Target: a 3'-5' exonuclease from an unclassified Ruminobacter

Target sequence: MGLGERVVKSDYVFVDTETTGLNHESDEILSVSVIDDEGICLFHSLIKPQRITEWGEAEKVNGISSEMVEHAPTFESVKAHLRDVFKNREVVIYNAAFDTVFLGETLTESKAVRCCMQAFTDFMQEWSEKHQTMKWFKLVDAVAEVNPDFSFKAHDSLEDCRATREVWDFLMTVPEIREKYSRE

Starting minibinder sequence: QFFFFFEDEEWLERQLQFLRRQREDYIDDLREVDPDLSEETVEKIKRDFDDFMDDFDAVRDAYFDNER

All structures and changes in binding described here are predictions, not measurements.

## Step 1: Position 22

Q: What does Gln22→Lys do in the binder's first helix?

A: Predicted affinity increases, and this variant becomes the parent sequence. Gln22 hydrogen-bonds to target Asn95 and touches Phe98. Lysine gives up the bond, keeps Phe98 and reaches target Leu22. Its long hydrocarbon stem may suit these nonpolar neighbours better than an amide does.

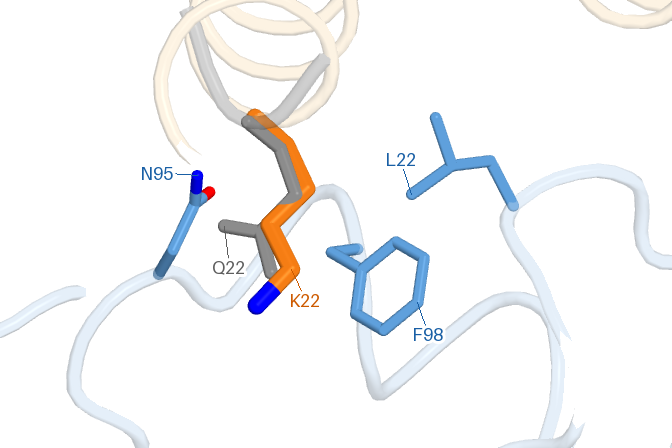
Gln22→Lys near target Leu22, Asn95 and Phe98, with the old side chain gray, the new one orange and target residues blue. These views use one predicted model apiece and draw its polar contacts as dashes; a bond that most other predictions lack is treated as absent in the text.

## Step 2: Position 52

Q: How does Phe52→Leu fare in the second helix?

A: It scores below the parent sequence and is dropped. Phenylalanine spans target Asn23, His24 and Val101, whereas leucine meets only Asn23. Binder Asp48 also loses its backbone hydrogen bond to Asn23. The shorter, branched side chain probably covers this patch less well.

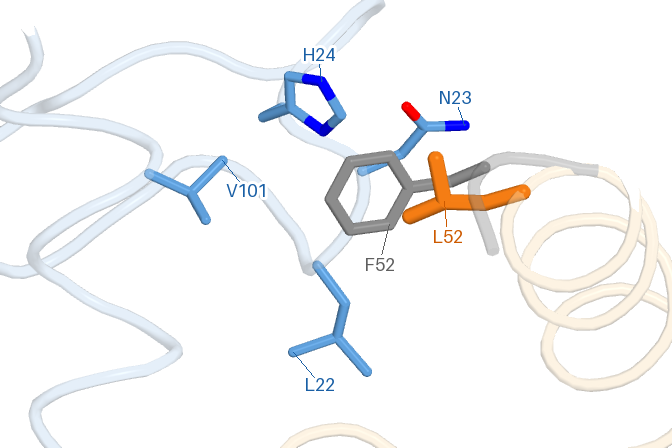
Phe52→Leu with target Leu22, Asn23, His24 and Val101.

## Step 3: Position 6

Q: What follows from Phe6→Tyr in the binder's N-terminal loop?

A: The substitution is predicted to be neutral and is not kept. Neither ring makes lasting contact with the target, so the added hydroxyl has no evident partner there. Binder Phe52 slips away from target His24 without apparent cost.

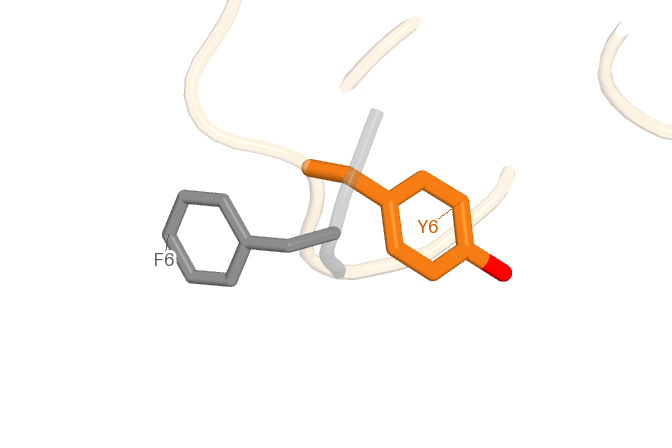
Phe6→Tyr, with no target residue close enough to draw.

## Step 4: Position 18

Q: How does the first helix respond to Phe18→Leu?

A: The variant is predicted to bind better and becomes the parent sequence. Both residues make a backbone hydrogen bond to target Asn95 and touch Cys115 and Met117. Leucine leaves Gln118 but settles against Asn95, Ala97 and Trp136, while binder Arg21 gains a hydrogen bond to the Trp136 backbone. This site may accommodate a slimmer side chain more easily than a rigid ring.

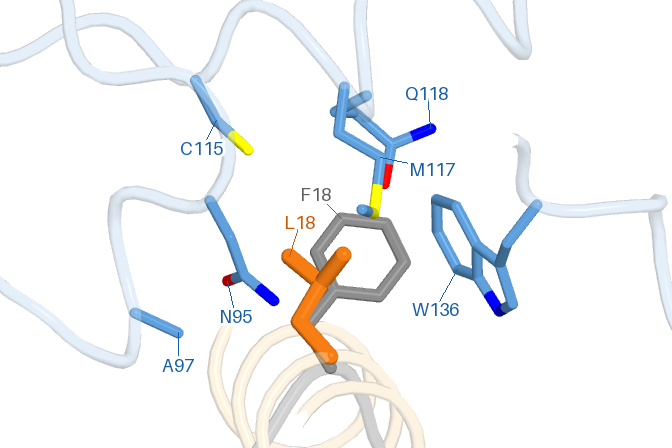
Phe18→Leu among target Asn95, Ala97, Cys115, Met117, Gln118 and Trp136.

## Step 5: Position 18

Q: What about Leu18→Met?

A: Predicted affinity is essentially unchanged, so leucine stays. Methionine keeps the backbone bond and most of the same neighbours, trading close contact with target Asn95 for Gln118. These similarly sized nonpolar residues appear interchangeable here.

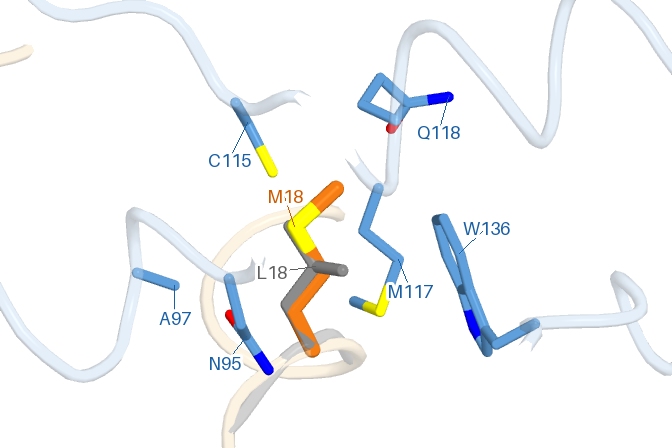
Leu18→Met among target Asn95, Ala97, Cys115, Met117, Gln118 and Trp136.

## Step 6: Position 66

Q: What is the effect of Asn66→Gly, near the end of the second helix?

A: It scores level with the parent sequence and is set aside. Neither residue steadily touches the target. Glycine tends to loosen helices, but that may matter little so near the terminus.

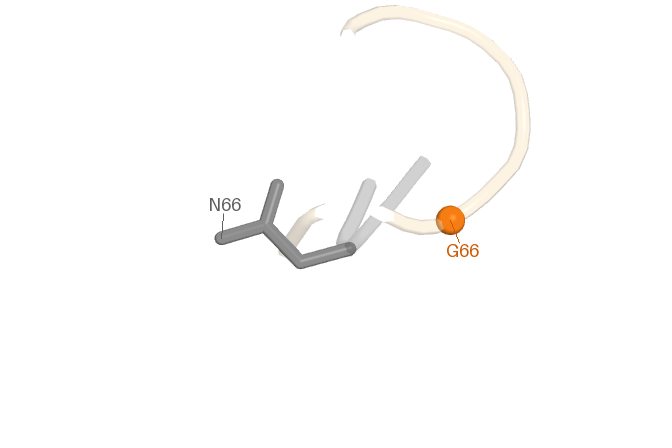
Asn66→Gly, with the old binder laid onto the new pose and no target residue near enough to draw.

## Step 7: Position 34

Q: What happens with Asp34→His, in the loop between the binder's helices?

A: This substitution is predicted to be deleterious, and aspartate stays. Asp34 forms a salt bridge with target Lys60. Histidine still touches that lysine and hydrogen-bonds to it, but is mostly uncharged at neutral pH. The lost charge pairing is the likely cost.

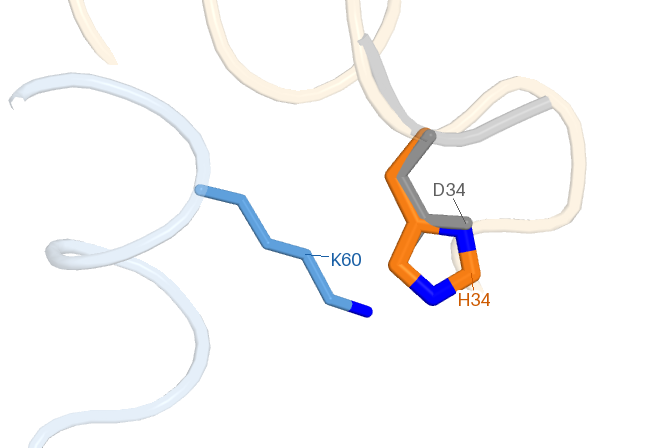
Asp34→His beside target Lys60.

## Step 8: Positions 15, 21 and 28

Q: How do Gln15→Asp, Arg21→Phe and Asp28→Trp act together in the first helix?

A: The combination is predicted to be neutral and is not adopted. Asp15 touches target Ala97, as glutamine does. Phe21 cannot make arginine's hydrogen bond to the Trp136 backbone, but lies against Met117, Trp136, Phe137 and Lys138. Trp28 rests on Lys138, which aspartate only grazes.

Elsewhere, binder Gln17 gains a hydrogen bond to target Trp136, and binder Arg14 comes near the like-charged target Lys180. Gains and losses may cancel, but the individual effects cannot be separated.

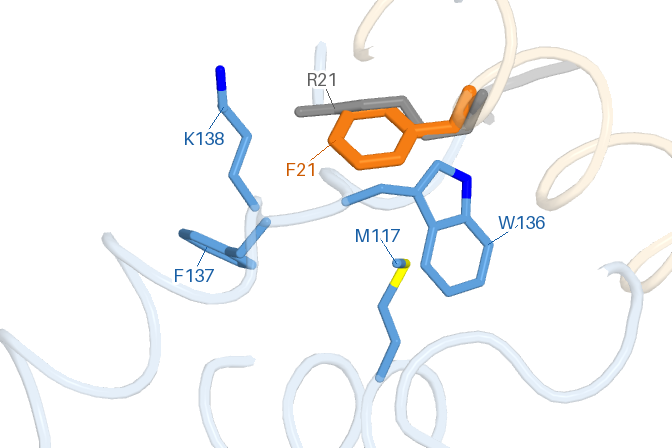
Arg21→Phe with target Met117, Trp136, Phe137 and Lys138.

## Step 9: Position 26

Q: What does Tyr26→Phe change in the first helix?

A: Predicted affinity holds steady, and tyrosine is retained. Removing the hydroxyl removes a hydrogen bond to the backbone of target Ala58. The ring still touches Leu22 and Ala58 and adds Glu57 and Val61, which may compensate.

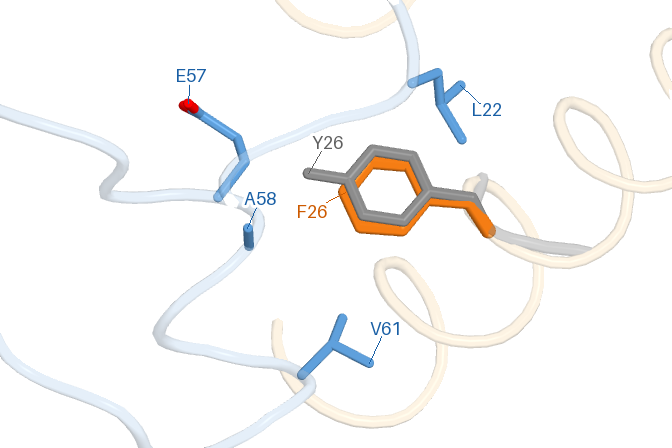
Tyr26→Phe with target Leu22, Glu57, Ala58 and Val61.

## Step 10: Positions 18, 22 and 24

Q: What comes of combining Leu18→Phe, Lys22→Gly and Glu24→Phe?

A: The variant scores far below the parent sequence and is discarded. Its position on the target is too uncertain for new contacts to be read.

The substitutions undo step 4, remove the lysine that touches target Leu22 and Phe98, and take away the glutamate that hydrogen-bonds to target His131. A mid-helix glycine may also destabilize the binder. The loss cannot be assigned to any one of them.

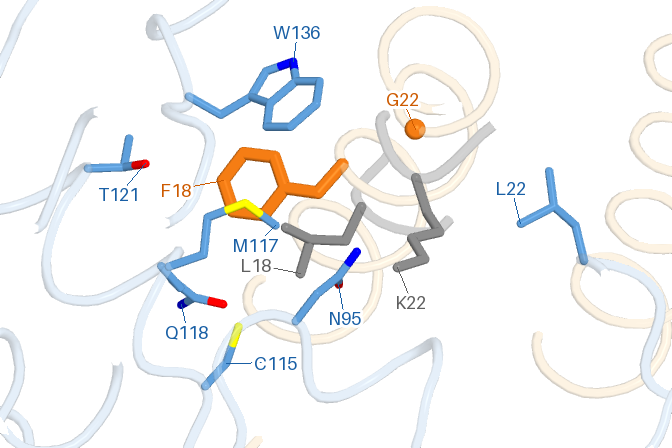
Leu18→Phe and Lys22→Gly, with target Leu22, Asn95, Cys115, Met117, Gln118, Thr121 and Trp136.

## Step 11: Position 5

Q: How does Phe5→Ile affect the N-terminal loop's contribution?

A: It is predicted to bind about as well, and the parent sequence stands. Phenylalanine touches target Leu107, while isoleucine finds no steady partner. That contact seems to contribute little.

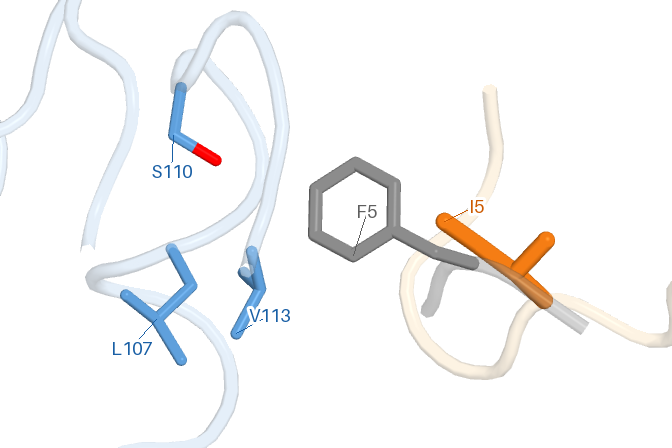
Phe5→Ile near target Leu107, Ser110 and Val113.

## Step 12: Positions 18, 52 and 55

Q: What is the joint effect of Leu18→Met, Phe52→Met and Asp55→Arg?

A: Together they are predicted to be beneficial, and all three enter the parent sequence. Met18 sits as it does in step 5, where it is neutral alone. Met52 loses target Val101 but holds Asn23 and His24, and binder Phe56 now meets His24 too.

Asp55 lies near target Glu25, a like charge, whereas Arg55 forms a salt bridge with it. Turning repulsion into attraction is a plausible source of the gain, though this substitution is never tested alone.

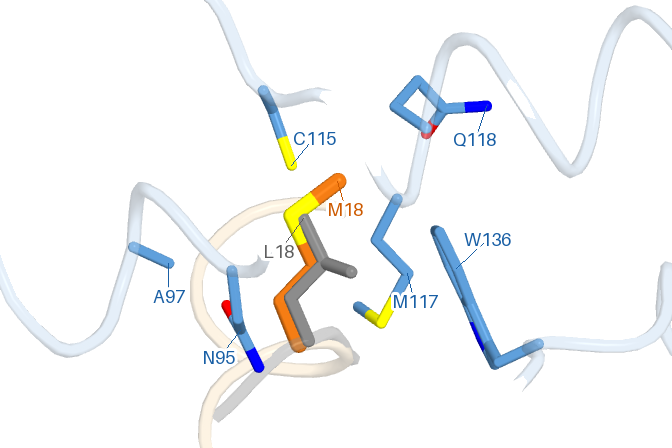
Leu18→Met among target Asn95, Ala97, Cys115, Met117, Gln118 and Trp136.

## Step 13: Positions 4, 26 and 49

Q: Where do Phe4→Leu, Tyr26→Phe and Phe49→His leave the design?

A: It scores on a par with the parent sequence, so none is kept. Leu4 loses phenylalanine's contact with target Thr108, and Phe26 repeats the trade of step 9. In the second helix, His49 touches target Leu22 as phenylalanine does, suggesting that a more polar ring can serve there.

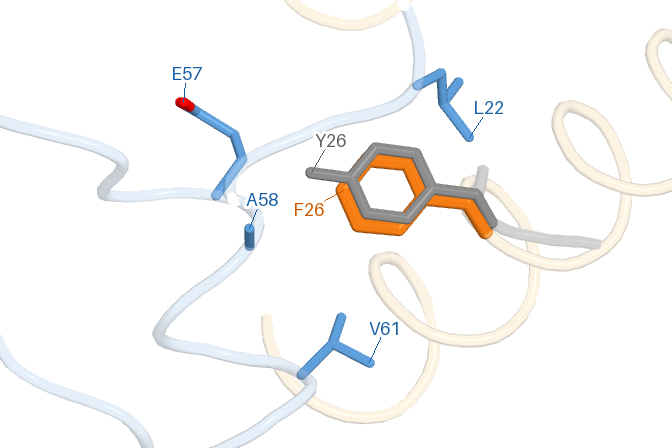
Tyr26→Phe with target Leu22, Glu57, Ala58 and Val61.

## Step 14: Position 18

Q: What does introducing a charge through Met18→Glu do?

A: Predicted affinity hardly moves, and methionine remains. Glutamate keeps the backbone bond to target Asn95 and the contacts with Ala97, Cys115 and Met117. It loses Gln118 and Trp136 but hydrogen-bonds to the Ala97 backbone, perhaps offsetting that loss. The site evidently does not demand a nonpolar residue.

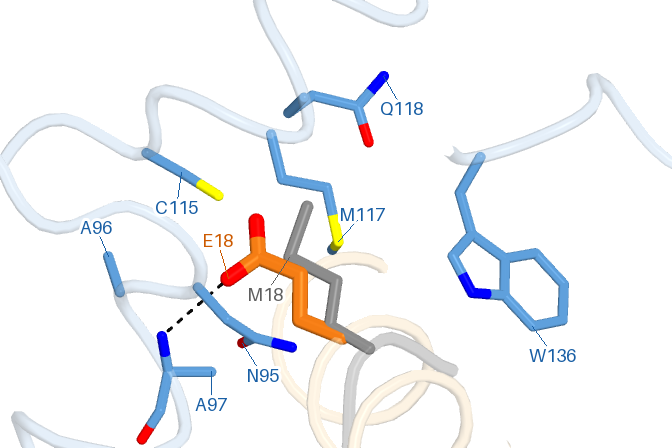
Met18→Glu among target Asn95, Ala96, Ala97, Cys115, Met117, Gln118 and Trp136.

## Step 15: Position 25

Q: How does Asp25→Ser fare in the first helix?

A: It is predicted to be neutral and is not carried forward. Both residues touch target Lys138 without forming a salt bridge, which may be why the charge is dispensable. Binder Arg21 and Glu24 lose their hydrogen bonds to target Trp136 and His131 at no evident net cost.

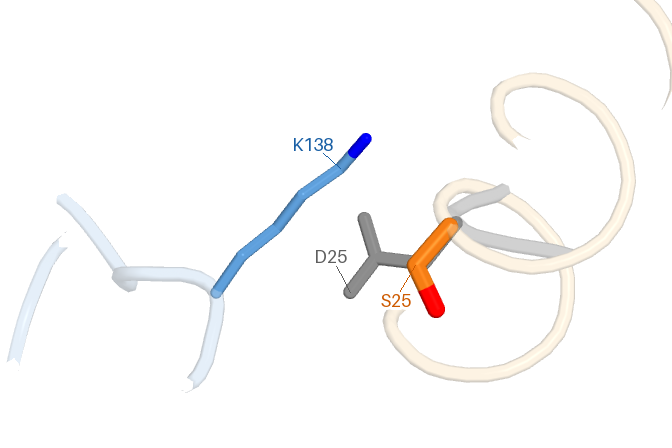
Asp25→Ser beside target Lys138.

## The resulting design

The best design comes from step 12 and differs from the start by Phe18→Met, Gln22→Lys, Phe52→Met and Asp55→Arg. It is predicted to bind far better than the starting sequence, with a confidently modelled interface.

Final sequence: QFFFFFEDEEWLERQLQMLRRKREDYIDDLREVDPDLSEETVEKIKRDFDDMMDRFDAVRDAYFDNER

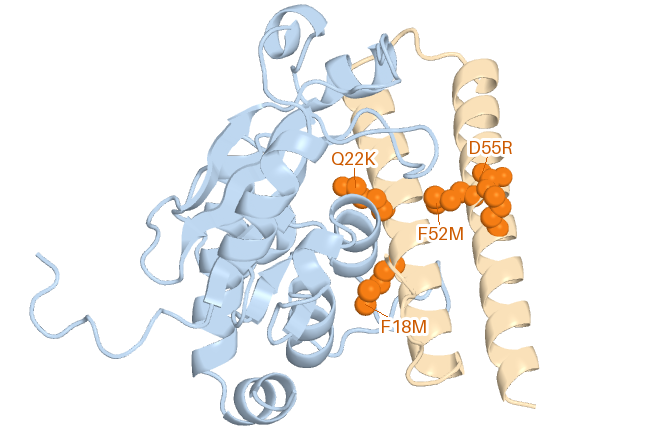
The final complex, with the target pale blue, the binder pale orange and side chains that differ from the start as orange spheres.

## What the predictions favor

The binder's first helix carries much of the modelled interface. At position 18, facing target Ala97, Cys115 and Met117, the predictions favor a non-aromatic side chain: leucine, methionine or even glutamate. At 22 they prefer lysine to glutamine beside target Phe98. At 26, either tyrosine or phenylalanine serves against target Leu22 and Ala58. Binder Leu19, Asp29 and Leu30 also line the interface but are untested.

Beyond that helix, the predictions favor complementary charges: aspartate at 34 for target Lys60 and, less certainly, arginine at 55 for target Glu25. Position 52 appears to need a side chain that covers the target's Asn23–His24 loop, such as phenylalanine or, in the combination tested, methionine. The single substitutions tried at binder positions 5, 6, 25 and 66 make little difference.

The predictions argue against phenylalanine at 18, leucine at 52 and histidine at 34, and most strongly against combining Phe18, Gly22 and Phe24 in the binder.